Scientist: The target is the IMS import disulfide relay-system CHCH-CHCH-like Cx9C domain-containing protein from Malassezia.

Target sequence: MENAMETVGRNCATEMANFERCIVANKGDGSKCAEAQQALGQCAARAVPLLQAVKEQCGPAIRAYDSCMQRNAQKSDDELTEACTPMLRELWACTERVKAETSS

Starting binder: RRRLVLRRHGDYAAVFFALMNGPDDRELEIVFPYRDPDGETRYGRVTLTFDDDGRLVSVRFELDVPEPDPDEATSPEAARYAQVIANFLRQ

Colleague: Every structure and effect here is predicted, and none is measured.

Scientist: Any binding penalty from changing the binder's valine 84 to alanine?

Colleague: Yes, a predicted penalty. Val84, in the second helix, rests against target Phe19, Gln37 and Leu40, and the variant has no reliable pose. In these surroundings, alanine probably leaves too much space unfilled.

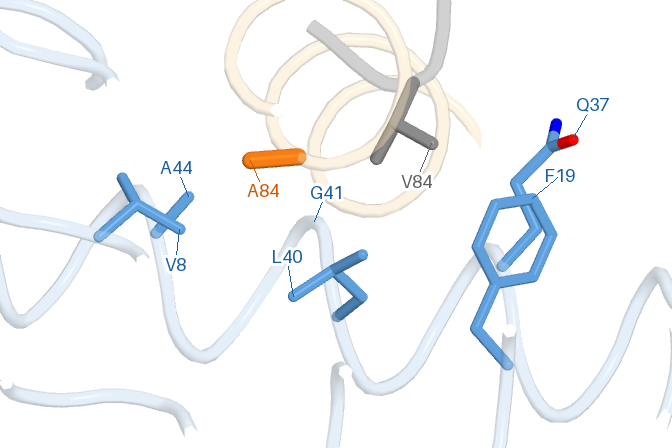
Valine 84 to alanine, overlaid on the earlier pose near target Phe19, Gln37 and Leu40, with the old side chain gray, the new orange and target residues blue. The close-ups each come from a single predicted structure, whose polar contacts are dashed; the text counts only contacts that most of the models share.

Scientist: Do leucine 19 to asparagine, valine 59 to lysine and alanine 82 to methionine together reduce affinity?

Colleague: Yes, predicted affinity falls, and the pose becomes uncertain. Binder Leu19, in the first helix, contacts target Trp92, while Val59, in the fourth strand, meets target Thr85 and Leu88. Binder Ala82 has no steady partner. Polar replacements may suit those greasy contacts poorly, but no swap is isolated.

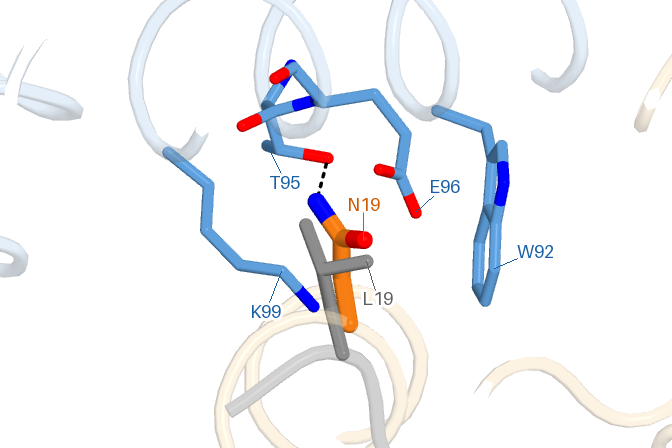
Leucine 19 to asparagine, near target Trp92, Thr95, Glu96 and Lys99.

Scientist: Does valine 57 to isoleucine leave binding intact?

Colleague: Yes, essentially untouched in the prediction, so the reference, our best design so far, stays. Either residue at this fourth-strand position hydrogen-bonds to target Arg89 through its backbone, which needs no extra carbon.

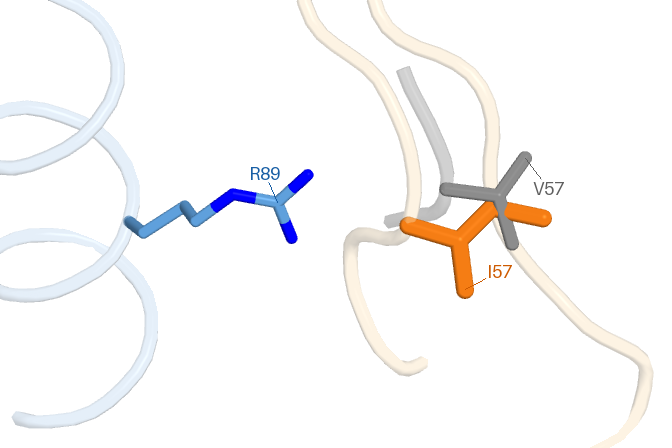
Valine 57 to isoleucine, beside target Arg89.

Scientist: Any penalty from valine 57 to aspartate?

Colleague: Yes, a predicted one, with no dependable pose despite the opposite charge on target Arg89. Valine and isoleucine favor strands more than aspartate does, so the swap may unsettle the backbone making that bond.

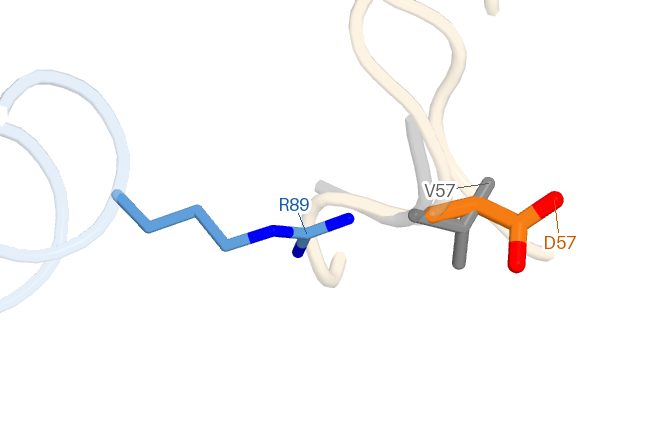
Valine 57 to aspartate, overlaid on the earlier pose beside target Arg89.

Scientist: Do histidine 9 to leucine, phenylalanine 16 to tryptophan and leucine 89 to tyrosine reduce affinity?

Colleague: Yes, they are expected to, and no clear pose emerges. Binder His9, in a loop, has no steady contact. The binder's helical Phe16 meets target Val54, and its Leu89 meets target Leu51, Lys55 and Ile62. Larger rings might crowd these sites, though the effects can't be separated.

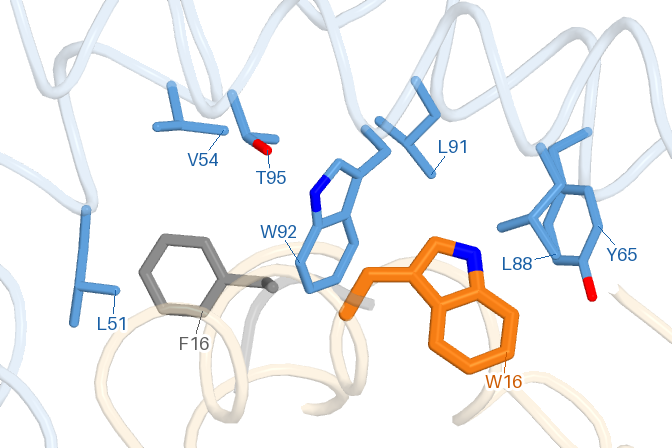
Phenylalanine 16 to tryptophan, near target Val54, Leu91, Trp92 and Thr95.

Scientist: Does glutamate 77 to aspartate leave binding intact?

Colleague: No, it impairs modelled binding and leaves the pose unsettled. Binder Glu77, in the second helix, has no consistent target partner, so contacts don't explain this.

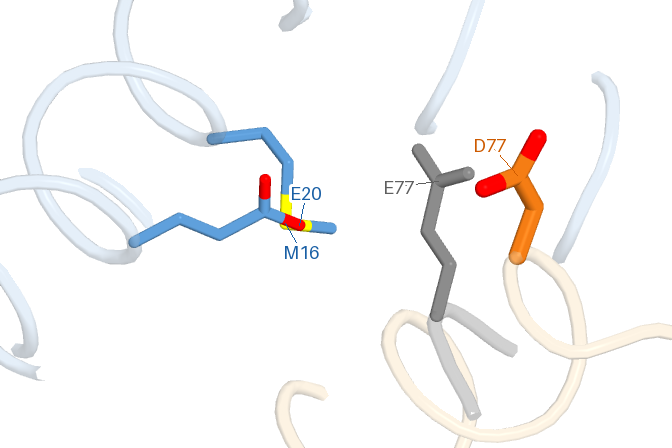
Glutamate 77 to aspartate, near target Met16 and Glu20.

Scientist: Any penalty from glutamate 77 to leucine?

Colleague: Yes, a predicted penalty, again without a reliable pose. Aspartate keeps the charge and leucine favors helices, so neither property alone seems sufficient. Glu77 stays.

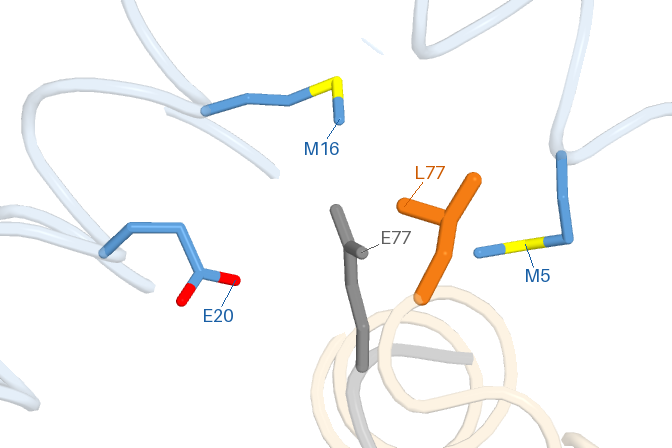
Glutamate 77 to leucine, overlaid on the earlier pose near target Met5, Met16 and Glu20.

Scientist: Do leucine 63 to arginine and glutamine 91 to tyrosine reduce affinity?

Colleague: Yes, computed affinity drops, with no convincing pose. Binder Leu63, in the fourth strand, leans on target Leu80 and makes a backbone hydrogen bond to target Asp77. The binder's terminal Gln91 only grazes target Lys55. Arginine may disrupt the leucine pairing, but either swap could be responsible.

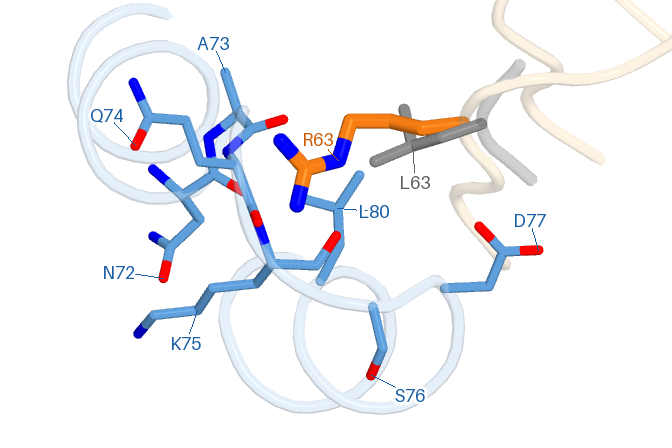
Leucine 63 to arginine, overlaid on the earlier pose near target Asp77 and Leu80.

Scientist: Does glutamine 91 to tyrosine alone leave binding intact?

Colleague: No, predicted binding suffers and the pose is again uncertain. The faint contact with target Lys55 doesn't explain why. It does mean the previous step can't establish that arginine is harmful.

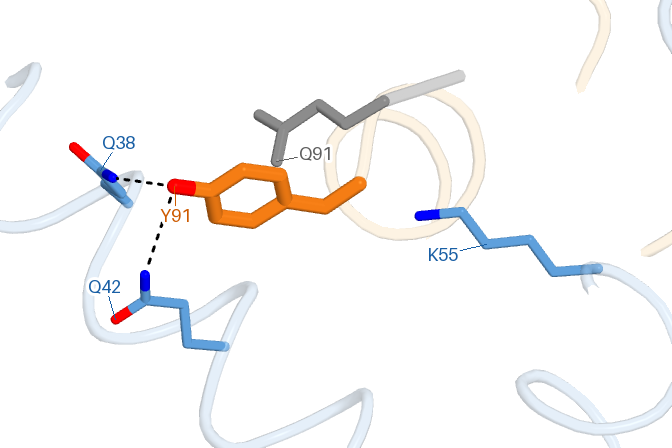
Glutamine 91 to tyrosine, near target Gln38, Gln42 and Lys55.

Scientist: Any penalty from valine 15 to isoleucine, arginine 80 to leucine and valine 84 to alanine?

Colleague: None; it's a predicted bonus, and this becomes the reference. In the binder's first helix, Val15 only brushes target Leu88, whereas Ile15 packs against it and Tyr65. Binder Leu80 gives up arginine's salt bridge to target Glu20 but still contacts it and Phe19. Binder Ala84 keeps only target Leu40. The binder's Glu77 and Phe88 also gain target Met16 and Gly41, respectively. Ala84 hurts alone, so added hydrophobic packing from its companions plausibly compensates.

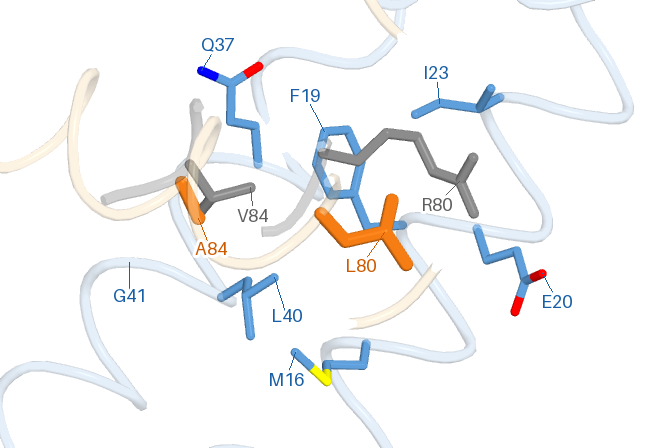
Arginine 80 to leucine and valine 84 to alanine, near target Phe19, Glu20, Gln37 and Leu40.

Scientist: Do tyrosine 12 to leucine and phenylalanine 61 to histidine reduce affinity?

Colleague: No, predicted affinity is about level, and the reference stays. First-helix position 12 touches the target lightly either way. Binder Phe61, in the fourth strand, contacts target Met69, Leu80, Thr81 and Leu88, with a backbone hydrogen bond to Thr81; the more polar histidine only skims Thr81. Gains elsewhere, including binder Ile15 against target Trp92, may offset that loss.

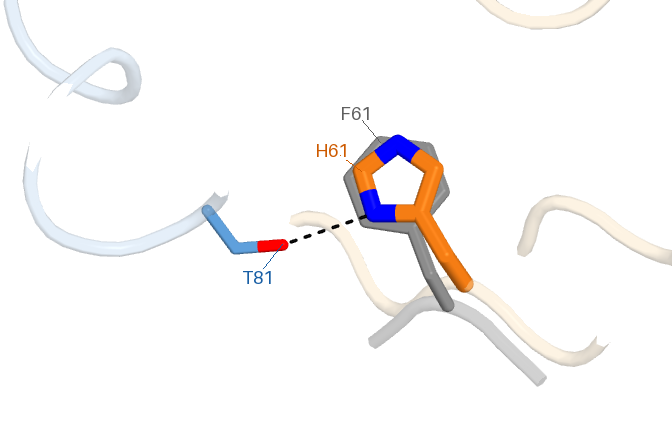
Phenylalanine 61 to histidine beside target Thr81, with the old binder overlaid on the new pose.

Scientist: Do methionine 20 to phenylalanine and phenylalanine 50 to leucine leave binding intact?

Colleague: Yes, and they improve it in the model, giving a new reference. In the binder's first helix, Phe20 keeps methionine's contacts with target Leu50 and Leu51 and adds Val54. The binder's own Leu50, in the third strand, still meets target Trp92, which gains a hydrogen bond from the backbone of binder Gly54. The ring may fill its hydrophobic patch better, but the credit belongs to the pair.

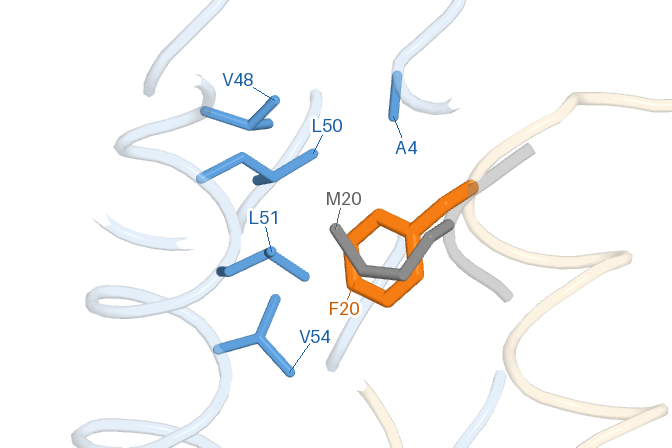
Methionine 20 to phenylalanine, near target Leu50, Leu51 and Val54.

Scientist: Any penalty from phenylalanine 88 to tryptophan?

Colleague: Yes, a computed penalty. Both second-helix rings contact target Gly41, Ala45, Leu51, Gln52 and Lys55, and the backbone bond to Lys55 survives. Binder Leu80, however, trades target Met16 for Ile23, suggesting that the bulkier ring shifts the helix.

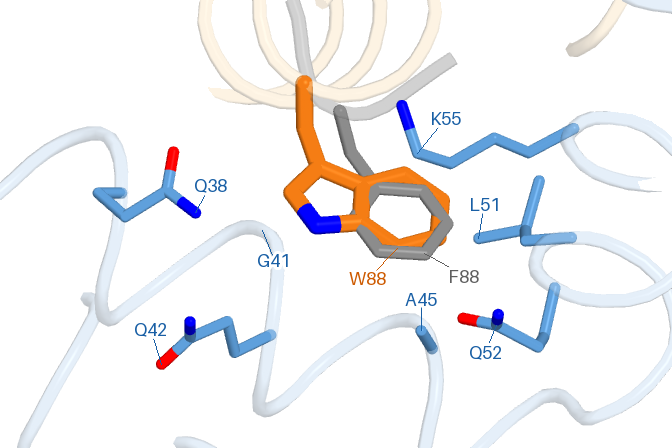
Phenylalanine 88 to tryptophan, near target Gly41, Ala45, Leu51, Gln52 and Lys55.

Scientist: Does leucine 50 to proline reduce affinity?

Colleague: Yes, it is predicted to. Contact with target Trp92 persists, so the cause may lie within the binder: proline lacks a backbone amide hydrogen and tends to distort strands.

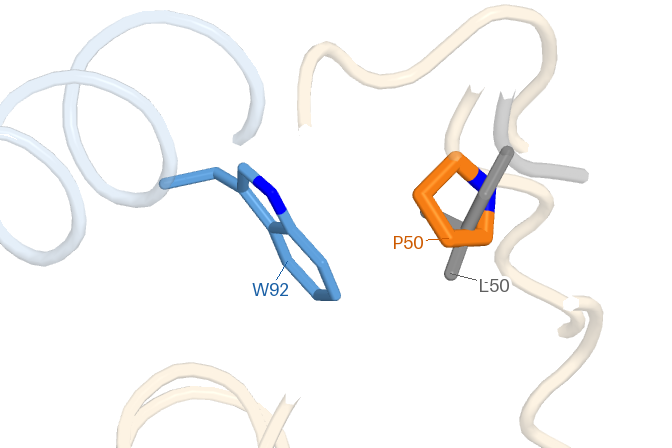
Leucine 50 to proline, beside target Trp92.

Scientist: Do glutamate 77 to lysine and leucine 80 to glutamine leave binding intact?

Colleague: No, predicted binding is far worse. Binder Lys77 keeps only a trace of glutamate's contact with target Met16, and Gln80 loses target Met16 and Phe19, retaining Glu20. The salt bridge from binder Arg60 to target Asp78 also goes. Lost hydrophobic cover is a plausible cause, though the other swaps at 77 hurt too.

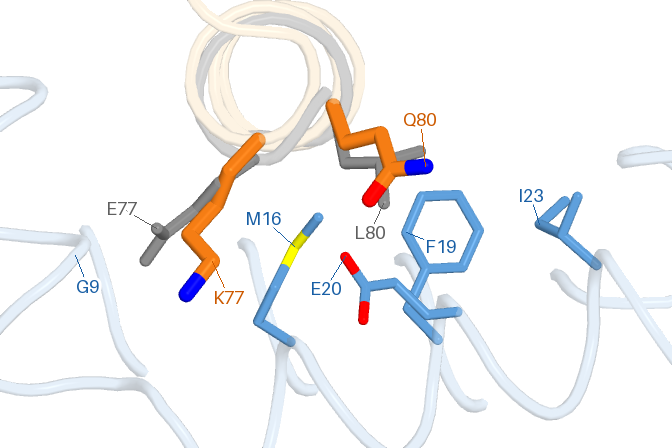
Leucine 80 to glutamine and glutamate 77 to lysine, near target Met16, Phe19 and Glu20.

Scientist: Any penalty from asparagine 87 to glutamine?

Colleague: None predicted, and no bonus either, so the reference stands. The longer amide, in the second helix, still touches target Gln37 but loses the hydrogen bond, which therefore seems dispensable.

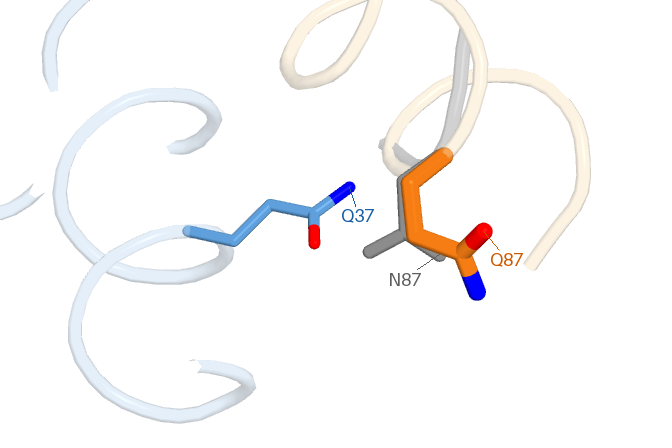
Asparagine 87 to glutamine, beside target Gln37.

Scientist: Does tyrosine 12 to leucine alone reduce affinity?

Colleague: No, it raises predicted affinity and becomes the reference. Binder Tyr12 contacts target Tyr65 and Asp66; leucine keeps Tyr65 and exchanges the acid for hydrophobic Ile62. Binder Asp11, Ile15 and Phe16 gain target Tyr65, Trp92 and Val54, respectively, although binder Glu77 loses target Met16. The smaller side chain may let the first helix settle closer, a benefit His61 could have masked earlier.

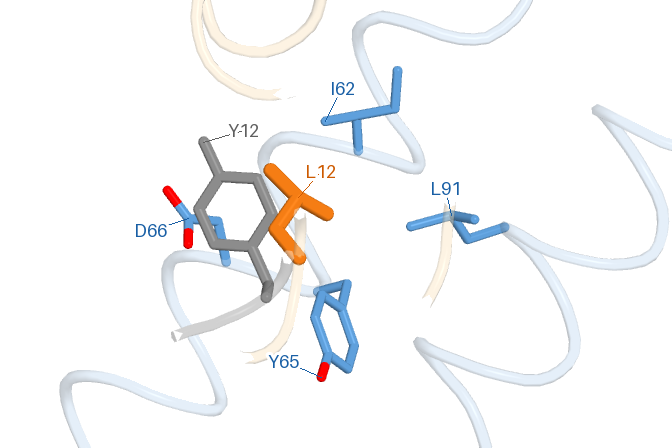
Tyrosine 12 to leucine, near target Ile62, Tyr65, Asp66 and Leu91.

Scientist: Does histidine 9 to glycine leave binding intact?

Colleague: Yes, and modelled binding improves, so we carry it forward. Neither residue has a steady target contact, but neighboring binder Arg8 now reaches target Ile23. Glycine's flexibility may let the loop reposition.

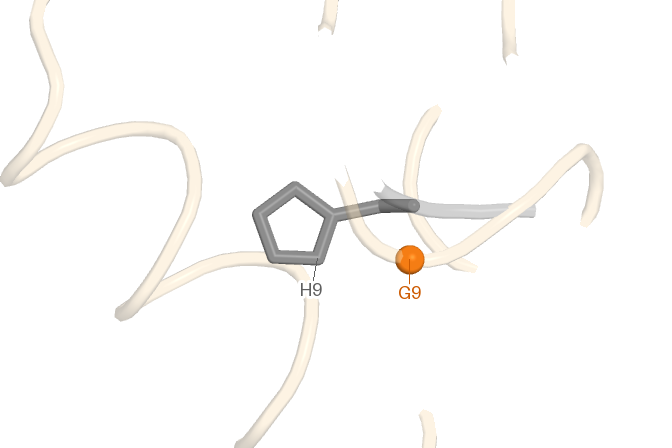
Histidine 9 to glycine, with no target residue close enough to be drawn.

Scientist: Which design is best overall?

Colleague: That one, predicted to bind far better than the start, with a confidently modelled interface. It carries Gly9, Leu12, Ile15, Phe20, Leu50, Leu80 and Ala84.

Final binder: RRRLVLRRGGDLAAIFFALFNGPDDRELEIVFPYRDPDGETRYGRVTLTLDDDGRLVSVRFELDVPEPDPDEATSPEAALYAQAIANFLRQ

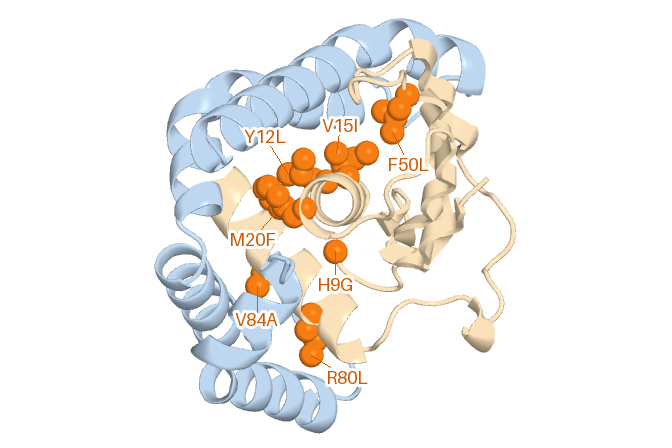
The final complex, with the target pale blue, the binder pale orange and side chains that differ from the start as orange spheres.

Scientist: What does this target want from a binder?

Colleague: The predictions favor broad, well-fitted hydrophobic contact. On the binder's first helix, that means leucine at 12 against target Ile62 and Tyr65, aliphatic residues at 15 and 19 against target Trp92, and phenylalanines at 16 and 20 around target Val54. On its second helix, they favor leucine at 80 over target Met16 and Phe19, and phenylalanine at 88 by target Leu51. Alanine at 84 is supported only alongside Ile15 and Leu80.

The binder's sheet contributes Leu50 against target Trp92, Phe61 against target Met69 and Leu80, and backbone hydrogen bonds from 61 and 63 to target Thr81 and Asp77. Binder Arg60 pairs with target Asp78. Glycine at 9 and glutamate at 77 are favored even without steady contacts.

The predictions argue against proline at 50, aspartate at 57, tryptophan at 88 and tyrosine at 91. Polar swaps at 19, 59 and 80 also look risky, though they appear only in combinations.